Minibinder variants against lactoylglutathione lyase

The target was lactoylglutathione lyase from Mesangiospermae.

Target sequence: MAASSEHKESPSNNPGLHSTPDDATKGYIMQQTMFRIKDPKVSLDFYSRVLGMSLLKRLDFPEMKFSLYFLGYEDPASAPTEPADRTVWTFSKKATIELTHNWGTESDPEFKGYHNGNSEPRGFGHIGVTVDDTFKACERFEQLGVEFVKKPDDGKMKGIAFIKDPDGYWIEIFDLKTIKSVAAGAS

Starting binder sequence: GFDYRKLDVERNEGAEQLLIYAYKQVDAKLRELEANAGDAASRELARSLRPLLNDLQNAAYDFMMSGGNPAMRRRAVAVALRILREVQ

Predicted complex (target, then binder):
């Protein structure tokens, strides 16, 4: 019987890290990431049809002329029907996205779009979406006309892809099987 | 009549009223300019105003989402006043 080789977890010296969270933070969740978008019709199509997300809540602010769209992988059939309860329900869900739409950008032919941090000046990079099978998902994305930054067979990081949403924001695509083998090689 | 210069913009409510007024004025002005889109001066003014509208929307978002943070309030007020000077 051959002995299996195991790698130690990555470096343990992480300056600035507090190893024991304050009890006051016990219940905190990473609830949302916000993106500004040009056109909600195009973005809602992408996140619902291409990525299979559901609209959890929409909030309109007509006096300030903007709307917020909260999307995620929750079952919309479980959403409360009372508006305030639905807002509470939405904000209780982990890993949602908030799309912020300033009214008018969708019909302004001179609107140049929003900057993302993947060009200068550098900043926010991307969100990640775990899929069942990266290669099959990306084959579907190609058939749907999705723009890629990196296809899953490109470069050395096989089975990891980057796609663009309609505003050019990057989304990293991976599956858990591939991540396991990539992580084993990276340490 | 109504004079936006008399709004108490050190209070959140007064700042909100100024922002609403600025939106109404720039929206009305943009509609006027778009109705005269054949005129080059009208097209140029509309082109300069649309980025200011987006700036106001972003500053208003920051002000509202911060719960009325004084720095965000002052910034939103400054953008609103800039718009009001431009639309005359």
């Amino acid at each position: 019987m051959a002995a299996s080789s195991e790698h130690k977890e990555s470096p343990s010296n992480n300056p600035g890290l507090h190893s024991t969270p304050d009890d006051a933070t016990k219940g905190y969740i990473m609830q949302q990431t916000m993106f500004r978008i040009k056109d909600p019709k195009v973005s809602l199509d992408f996140y619902s049809r291409v990525l299979g997300m559901s609209l959890l809540k929409r909030l309109d602010f007509p006096e300030m002329k903007f709307s917020l769209y909260f999307l995620g992988y929750e079952d919309p059939a479980s959403a409360p029907t009372e508006p305030a309860d639905r807002t509470v329900w939405t904000f209780s869900k982990k890993a949602t996205i908030e799309l912020t739409h300033n009214w008018g950008t969708e019909s302004d032919p001179e609107f140049k779009g929003y900057h993302n941090g993947n060009s200068e000046p550098r900043g926010f990079g991307h969100i990640g979406v775990t899929v069942d099978d990266t290669f099959k998902a990306c084959e579907r994305f190609e058939q749907l006309g999705v723009e890629f930054v990196k296809k899953p067979d490109d470069g050395k990081m096989k089975g990891i892809a980057f796609i663009k949403d309609p505003d050019g924001y990057w989304i990293e695509i991976f599956d858990l099987k591939t991540i396991k083998s990539v992580a084993a090689g990276a340490s | 009549g109504f004079d936006y210069r008399k709004l108490d913009v050190e209070r959140n409510e007064g700042a909100e009223q100024l922002l609403i007024y600025a939106y109404k004025q720039v929206d009305a002005k943009l509609r006027e300019l778009e109705a005269n889109a054949g005129d080059a001066a009208s097209r140029e003014l509309a082109r300069s105003l649309r980025p200011l509208l987006n700036d106001l929307q972003n500053a208003a978002y920051d002000f509202m989402m911060s719960g009325g943070n004084p720095a965000m309030r002052r910034r939103a007020v400054a953008v609103a006043l800039r718009i009001l000077r431009e639309v005359q």

Every structure and effect described here came from computational prediction, and none was measured.

The first design changed N to M at position 58, in the binder's second helix, which was predicted to strongly disfavor complex formation. N58 had hydrogen bonded to target R36 and N102 while resting against R36. Methionine has no amide to make those bonds, which may explain why the variant could not be placed reliably on the target. The starting sequence remained the working design.

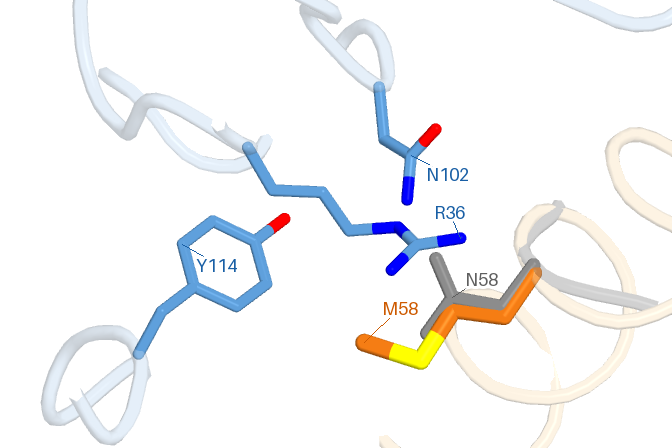
N to M at binder position 58, with the old side chain in gray, the new one in orange, and target R36, N102 and Y114 in blue. Throughout, dashed lines are the polar contacts of just the one model drawn; the text counts only contacts that most of the models share.

Next door, Q to K at position 57 gave a far worse prediction than the working design. Q57 had hydrogen bonded to the backbone of target K65 and W103 and lain against target N102. No dependable arrangement of the complex emerged with lysine, which can donate hydrogen bonds but, unlike glutamine, cannot also accept them.

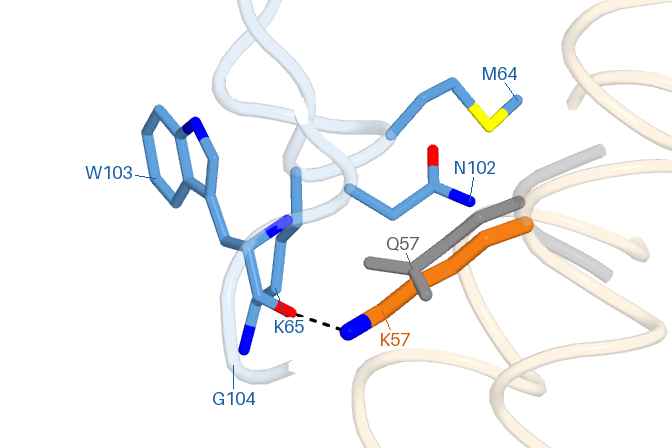
Q to K at binder position 57, with target M64, K65, N102, W103 and G104.

The variant with Q to H at position 57 was also expected to bind far more weakly than the working design. Its position on the target was uncertain. Histidine can both donate and accept, but its rigid ring probably could not meet the target backbone where the glutamine amide had.

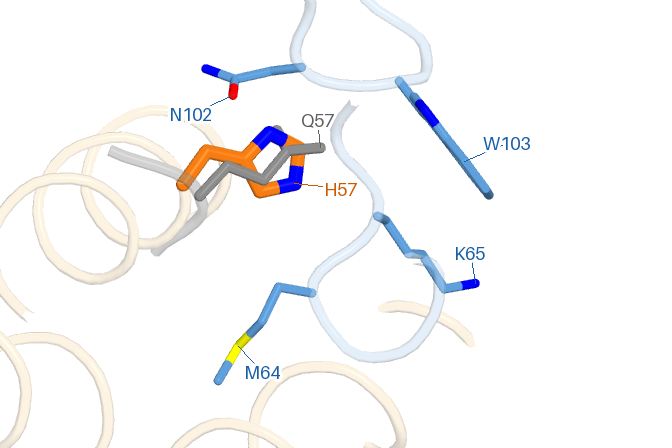
Q to H at binder position 57, with target M64, K65, N102 and W103.

With Q to A at position 57 and Y to K at position 61, the predicted strength of binding shrank sharply. Binder Y61, one helical turn beyond Q57, had nestled among target M34, F66, L68 and T100 and hydrogen bonded to target E98. The pair removed both an amide and an aromatic ring and left no trustworthy model of the complex, so their separate costs were unclear.

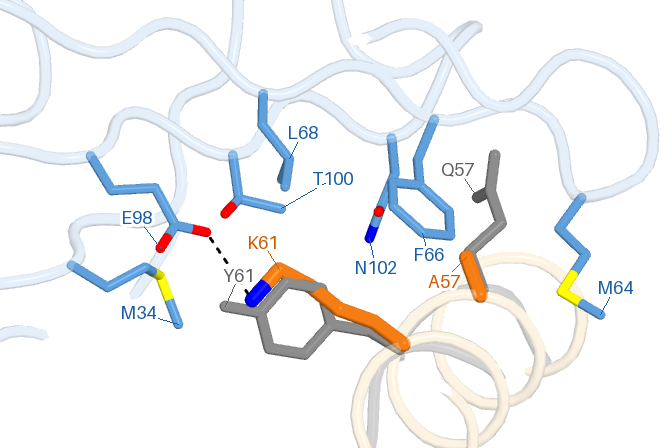
Q to A at binder position 57 and Y to K at position 61, with target M34, M64, F66, L68, E98, T100 and N102.

In the first helix, Y to M at position 23 was predicted to strongly favor complex formation. Y23 had touched target M64 and K65 and hydrogen bonded to the backbone of that methionine, whereas M23 kept only the packing against target M64. The contacts alone did not explain the gain, although a slimmer, flexible side chain may have fitted this target loop more easily. This variant became the working design.

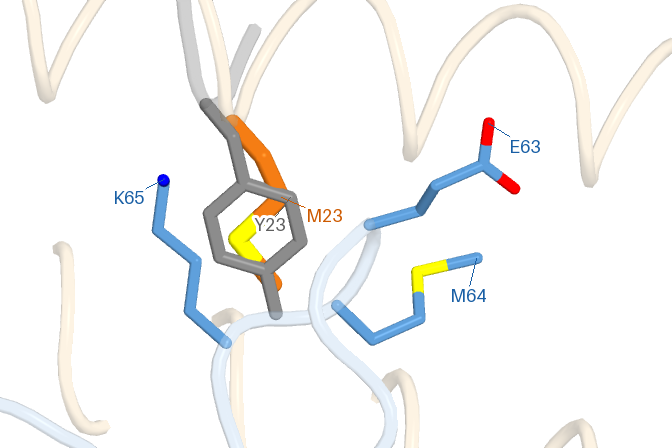
Y to M at binder position 23, with target E63, M64 and K65.

Against the new working design, R to H at position 50 with Q to R at position 57 was computed to be far worse. Binder R50, in the second helix, had leaned on target D108, and Q57 had held the target backbone. The variant found no convincing placement. This agreed with the earlier replacements of Q57, though the share due to H50 was unknown.

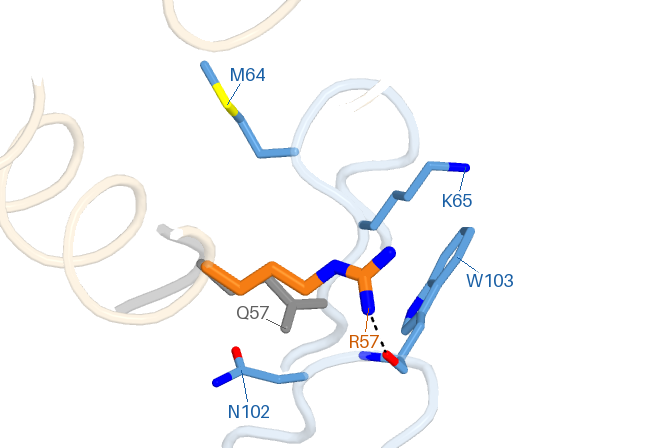
Q to R at binder position 57, with target M64, K65, N102 and W103.

A design with E to D at position 16, in the first helix, and A to K at position 60, in the second, was expected to bind more weakly than the working design. E16 had grazed target M64, while D16 made no lasting contact. K60 kept the alanine's contact with target M64 and reached target F66, but binder Y61 and M65 both lost F66, and packing around target M64 shifted. The lysine may have crowded its neighbors, although neither mutation was tested alone.

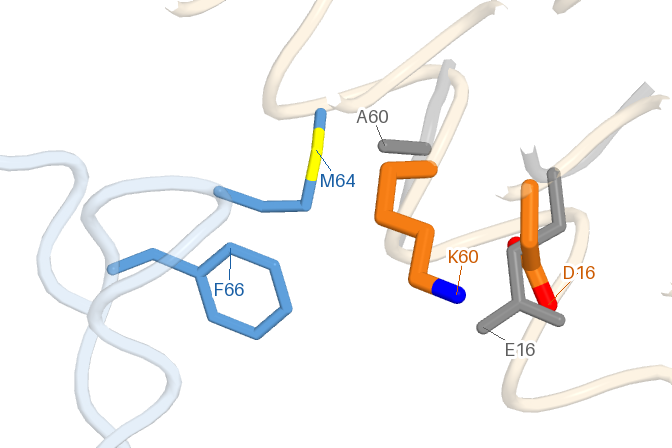
E to D at binder position 16 and A to K at position 60, with target M64 and F66.

For M to I at position 64, in the binder's second helix, the predicted strength of binding persisted. The methionine had lain against target F61, M64 and F66. Isoleucine kept the latter two, and binder M65 gained a contact with target L68. Another aliphatic side chain apparently served about as well, and the working design was unchanged.

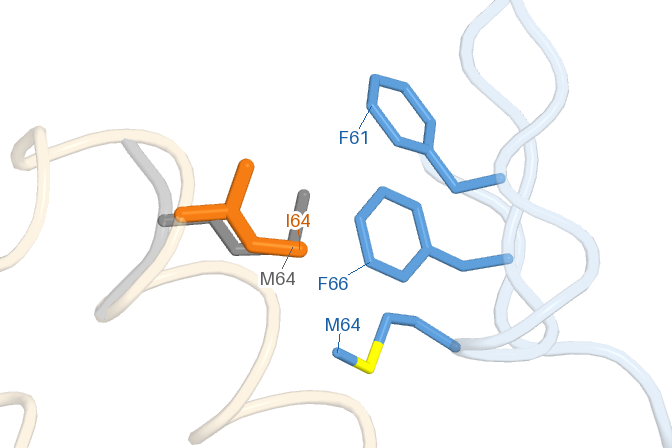
M to I at binder position 64, with target F61, M64 and F66.

Combining R to K at position 47 with Q to N at position 57, both in the second helix, was predicted to heavily disfavor complex formation. R47 had packed against target E110 and formed a salt bridge with it. Both mutations conserved side-chain chemistry, yet no reliable complex resulted. Asparagine is one methylene shorter than glutamine and may have fallen short of the target backbone, though K47 could also have contributed.

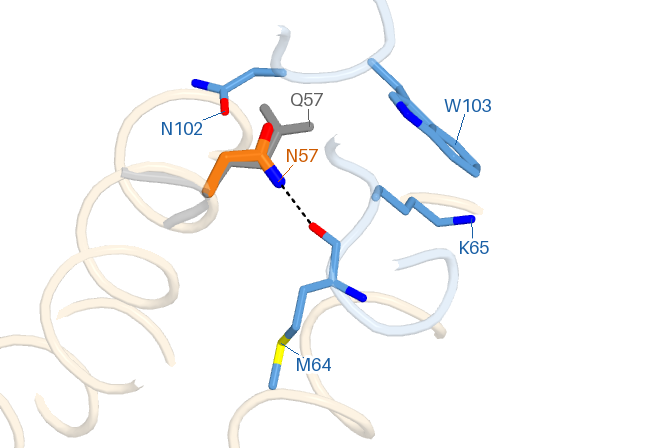
Q to N at binder position 57, with target M64, K65, N102 and W103.

On its own, Y to A at position 61 was modelled as far worse than the working design. Alanine still touched target F66 but lost the packing against target M34, L68 and T100 and the hydrogen bond to target E98. A methyl group was presumably too small to cover the strands that the tyrosine had spanned.

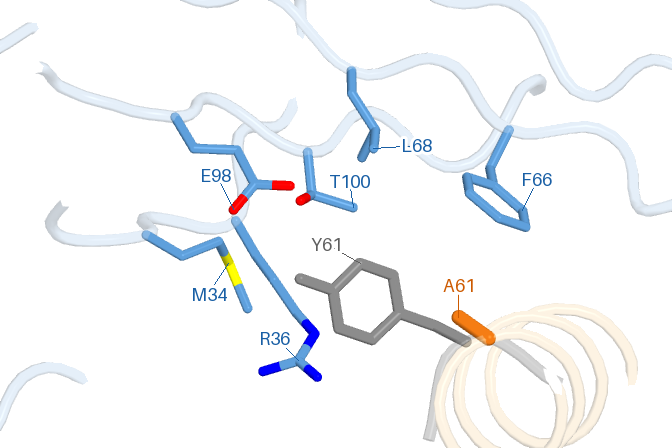
Y to A at binder position 61, with target M34, R36, F66, L68, E98 and T100.

The variant with M to V at position 64 was expected to bind on par with the working design. Valine retained target F61 and M64 and gave up F66, while binder M65 again reached target L68. Taken with the isoleucine result, this suggested that the position need not touch both phenylalanines. The mutation was not carried forward.

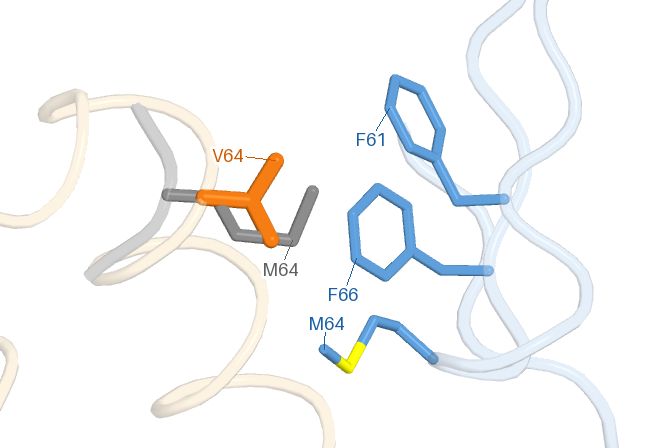
M to V at binder position 64, with target F61, M64 and F66.

With E to W at position 16 and A to L at position 60, the predicted strength of binding fell. Both new side chains met target M64, but binder L19 and M23 lost it, with M23 touching target K65 instead. Binder M65 also left target F66, and binder R31 came near the like charge of target K65. The added bulk may have displaced existing contacts, though the effect could not be assigned to either mutation.

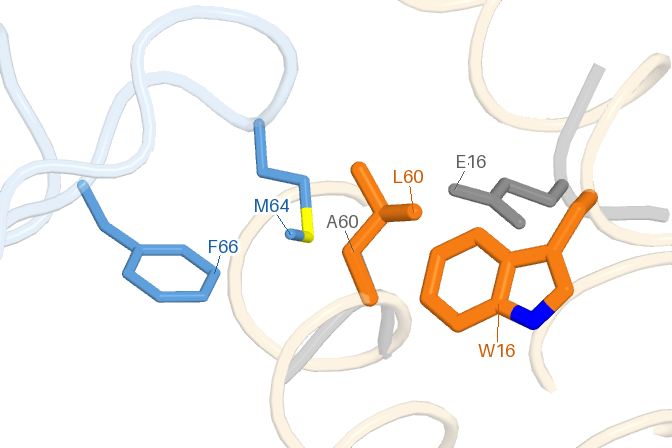
E to W at binder position 16 and A to L at position 60, with target M64 and F66.

Pairing Y to H at position 61 with R to E at position 75 was predicted to disfavor complex formation. Of the tyrosine's partners, histidine kept only target F66. Position 75, in the third helix, had no persistent contact with the target before or after. The smaller ring was thus the likelier cause, although an effect of the charge reversal could not be excluded.

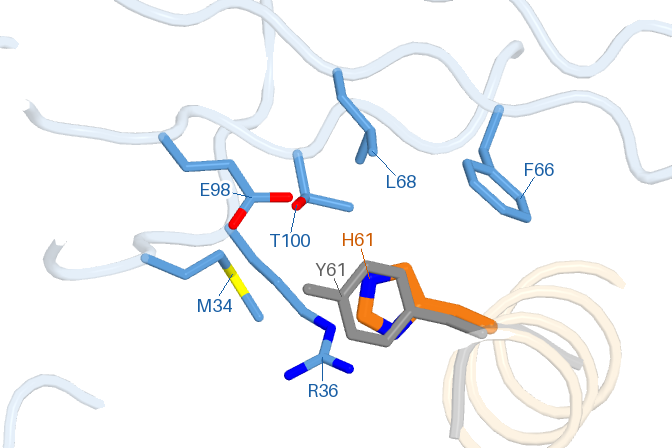
Y to H at binder position 61, with target M34, R36, F66, L68, E98 and T100.

Compared with the working design, M to W at position 64 gave a far worse prediction. Tryptophan touched target F61, M64 and F66, just as methionine had, so the contacts offered no explanation. Since isoleucine and valine were tolerated, the large, rigid indole may have been a poor fit for the available space.

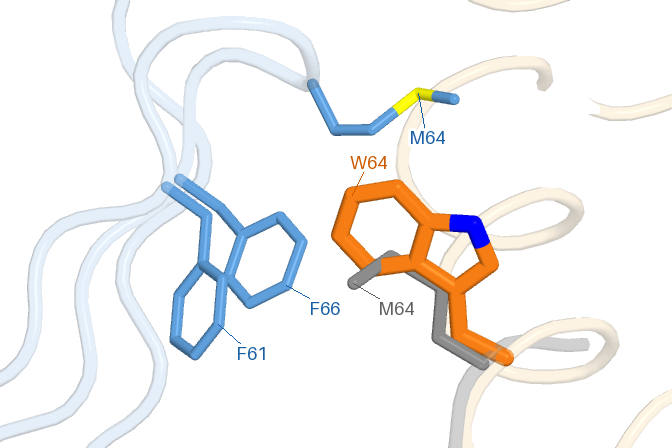
M to W at binder position 64, with target F61, M64 and F66.

The variant with L to F at position 19, in the first helix, was expected to show weaker binding than the working design. Both side chains rested on target M64. Elsewhere, binder M23 gained target K65, but binder A60 lost target M64, binder N58 stopped packing against target R36, and binder N54 lost a hydrogen bond to target Y114. The larger ring may have nudged the second helix out of position.

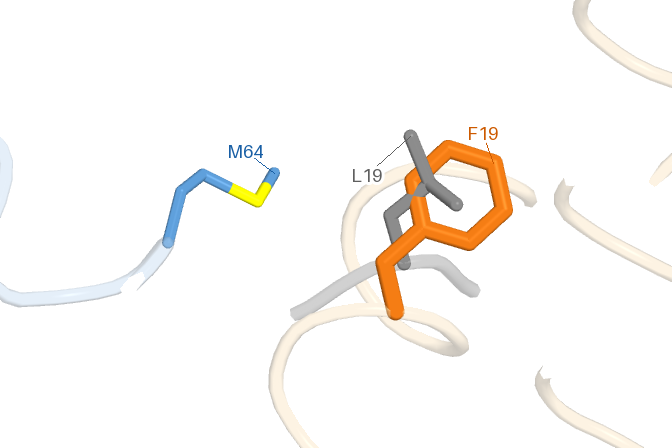
L to F at binder position 19, with target M64.

For E to M at position 16 together with L to R at position 53, the predicted strength of binding grew. M16 settled against target M64, which glutamate had only brushed. In the second helix, R53 hydrogen bonded to the backbone of target W103, whereas leucine had made no stable contact. Binder M23 and L56 gained target K65 and M64, respectively, while binder N54 lost its bond to target Y114 and binder M64 parted from target M64. The added nonpolar packing, the new hydrogen bond or both could have been responsible, and both mutations entered the working design.

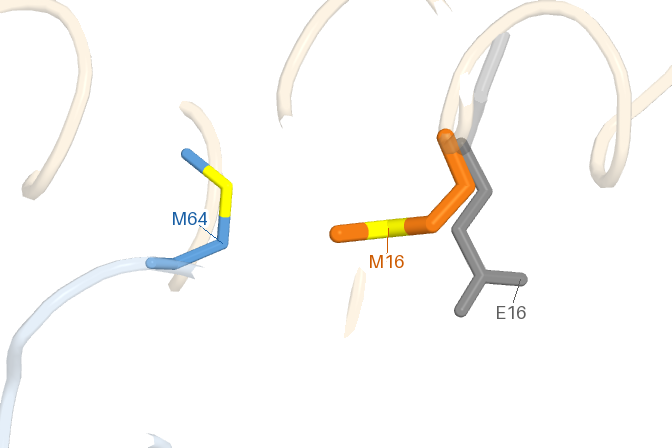
E to M at binder position 16, with target M64.

Changing N to Y at position 58 and Y to N at position 61 was predicted to greatly disfavor complex formation. Y58 lay against target R36, N102 and Y114 and hydrogen bonded to Y114, but lacked the asparagine's bonds to R36 and N102. N61 touched only target F66. The salt bridge from binder D62 to target R36 also disappeared, as did packing of binder M16 on target M64 and binder M65 on target F66. The ring and the amide apparently could not trade places, and the working design was retained.

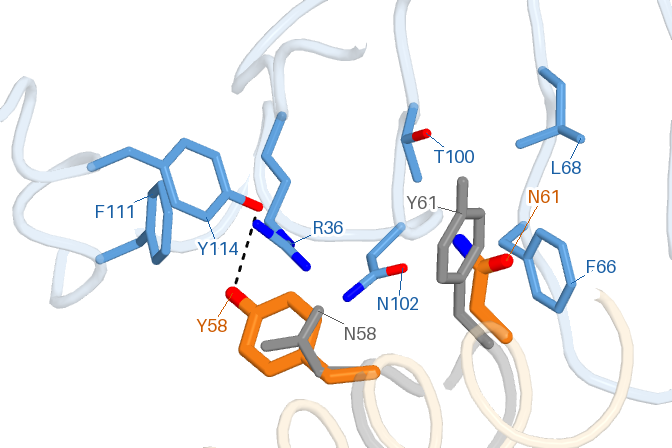
N to Y at binder position 58 and Y to N at position 61, with target R36, F66, L68, T100, N102, F111 and Y114.

The best design overall carried E to M at position 16, Y to M at position 23 and L to R at position 53. Its interface was modelled with confidence, and it was predicted to bind far better than the starting design.

Final binder sequence: GFDYRKLDVERNEGAMQLLIYAMKQVDAKLRELEANAGDAASRELARSLRPLRNDLQNAAYDFMMSGGNPAMRRRAVAVALRILREVQ

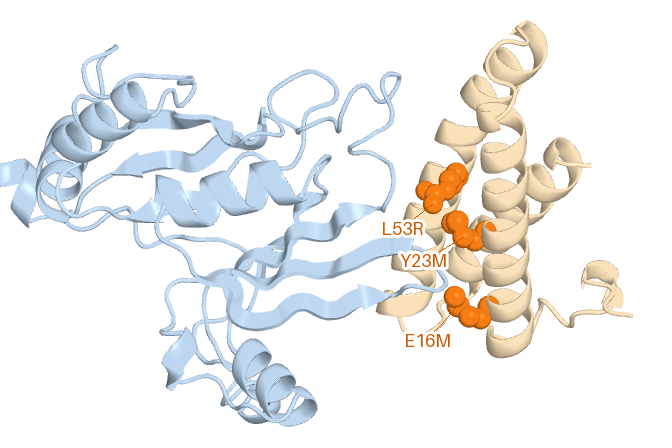
The final complex, with the target in pale blue, the binder in pale orange and the side chains that differ from the start as orange spheres.

The predictions favored a binder anchored by Q57, N58 and Y61 on its second helix. Glutamine at 57 bonded to the target backbone at K65 and W103, asparagine at 58 bonded to target R36 and N102, and tyrosine at 61 covered a largely nonpolar patch on the strands while bonding to target E98. Every design that replaced any of these fared worse. Around them, binder D27 and D62 paired with target K65 and R36.

Beside the target loop bearing M64, the predictions favored flexible, nonpolar side chains of moderate size: methionine at binder position 23, leucine at 19, and methionine at 16, the last tested only together with arginine at 53. Binder position 64 accepted methionine, isoleucine or valine. The choices to avoid were aromatic bulk at positions 19, 23 and 64 and, on the less certain evidence of paired mutations, a long side chain in place of alanine at 60.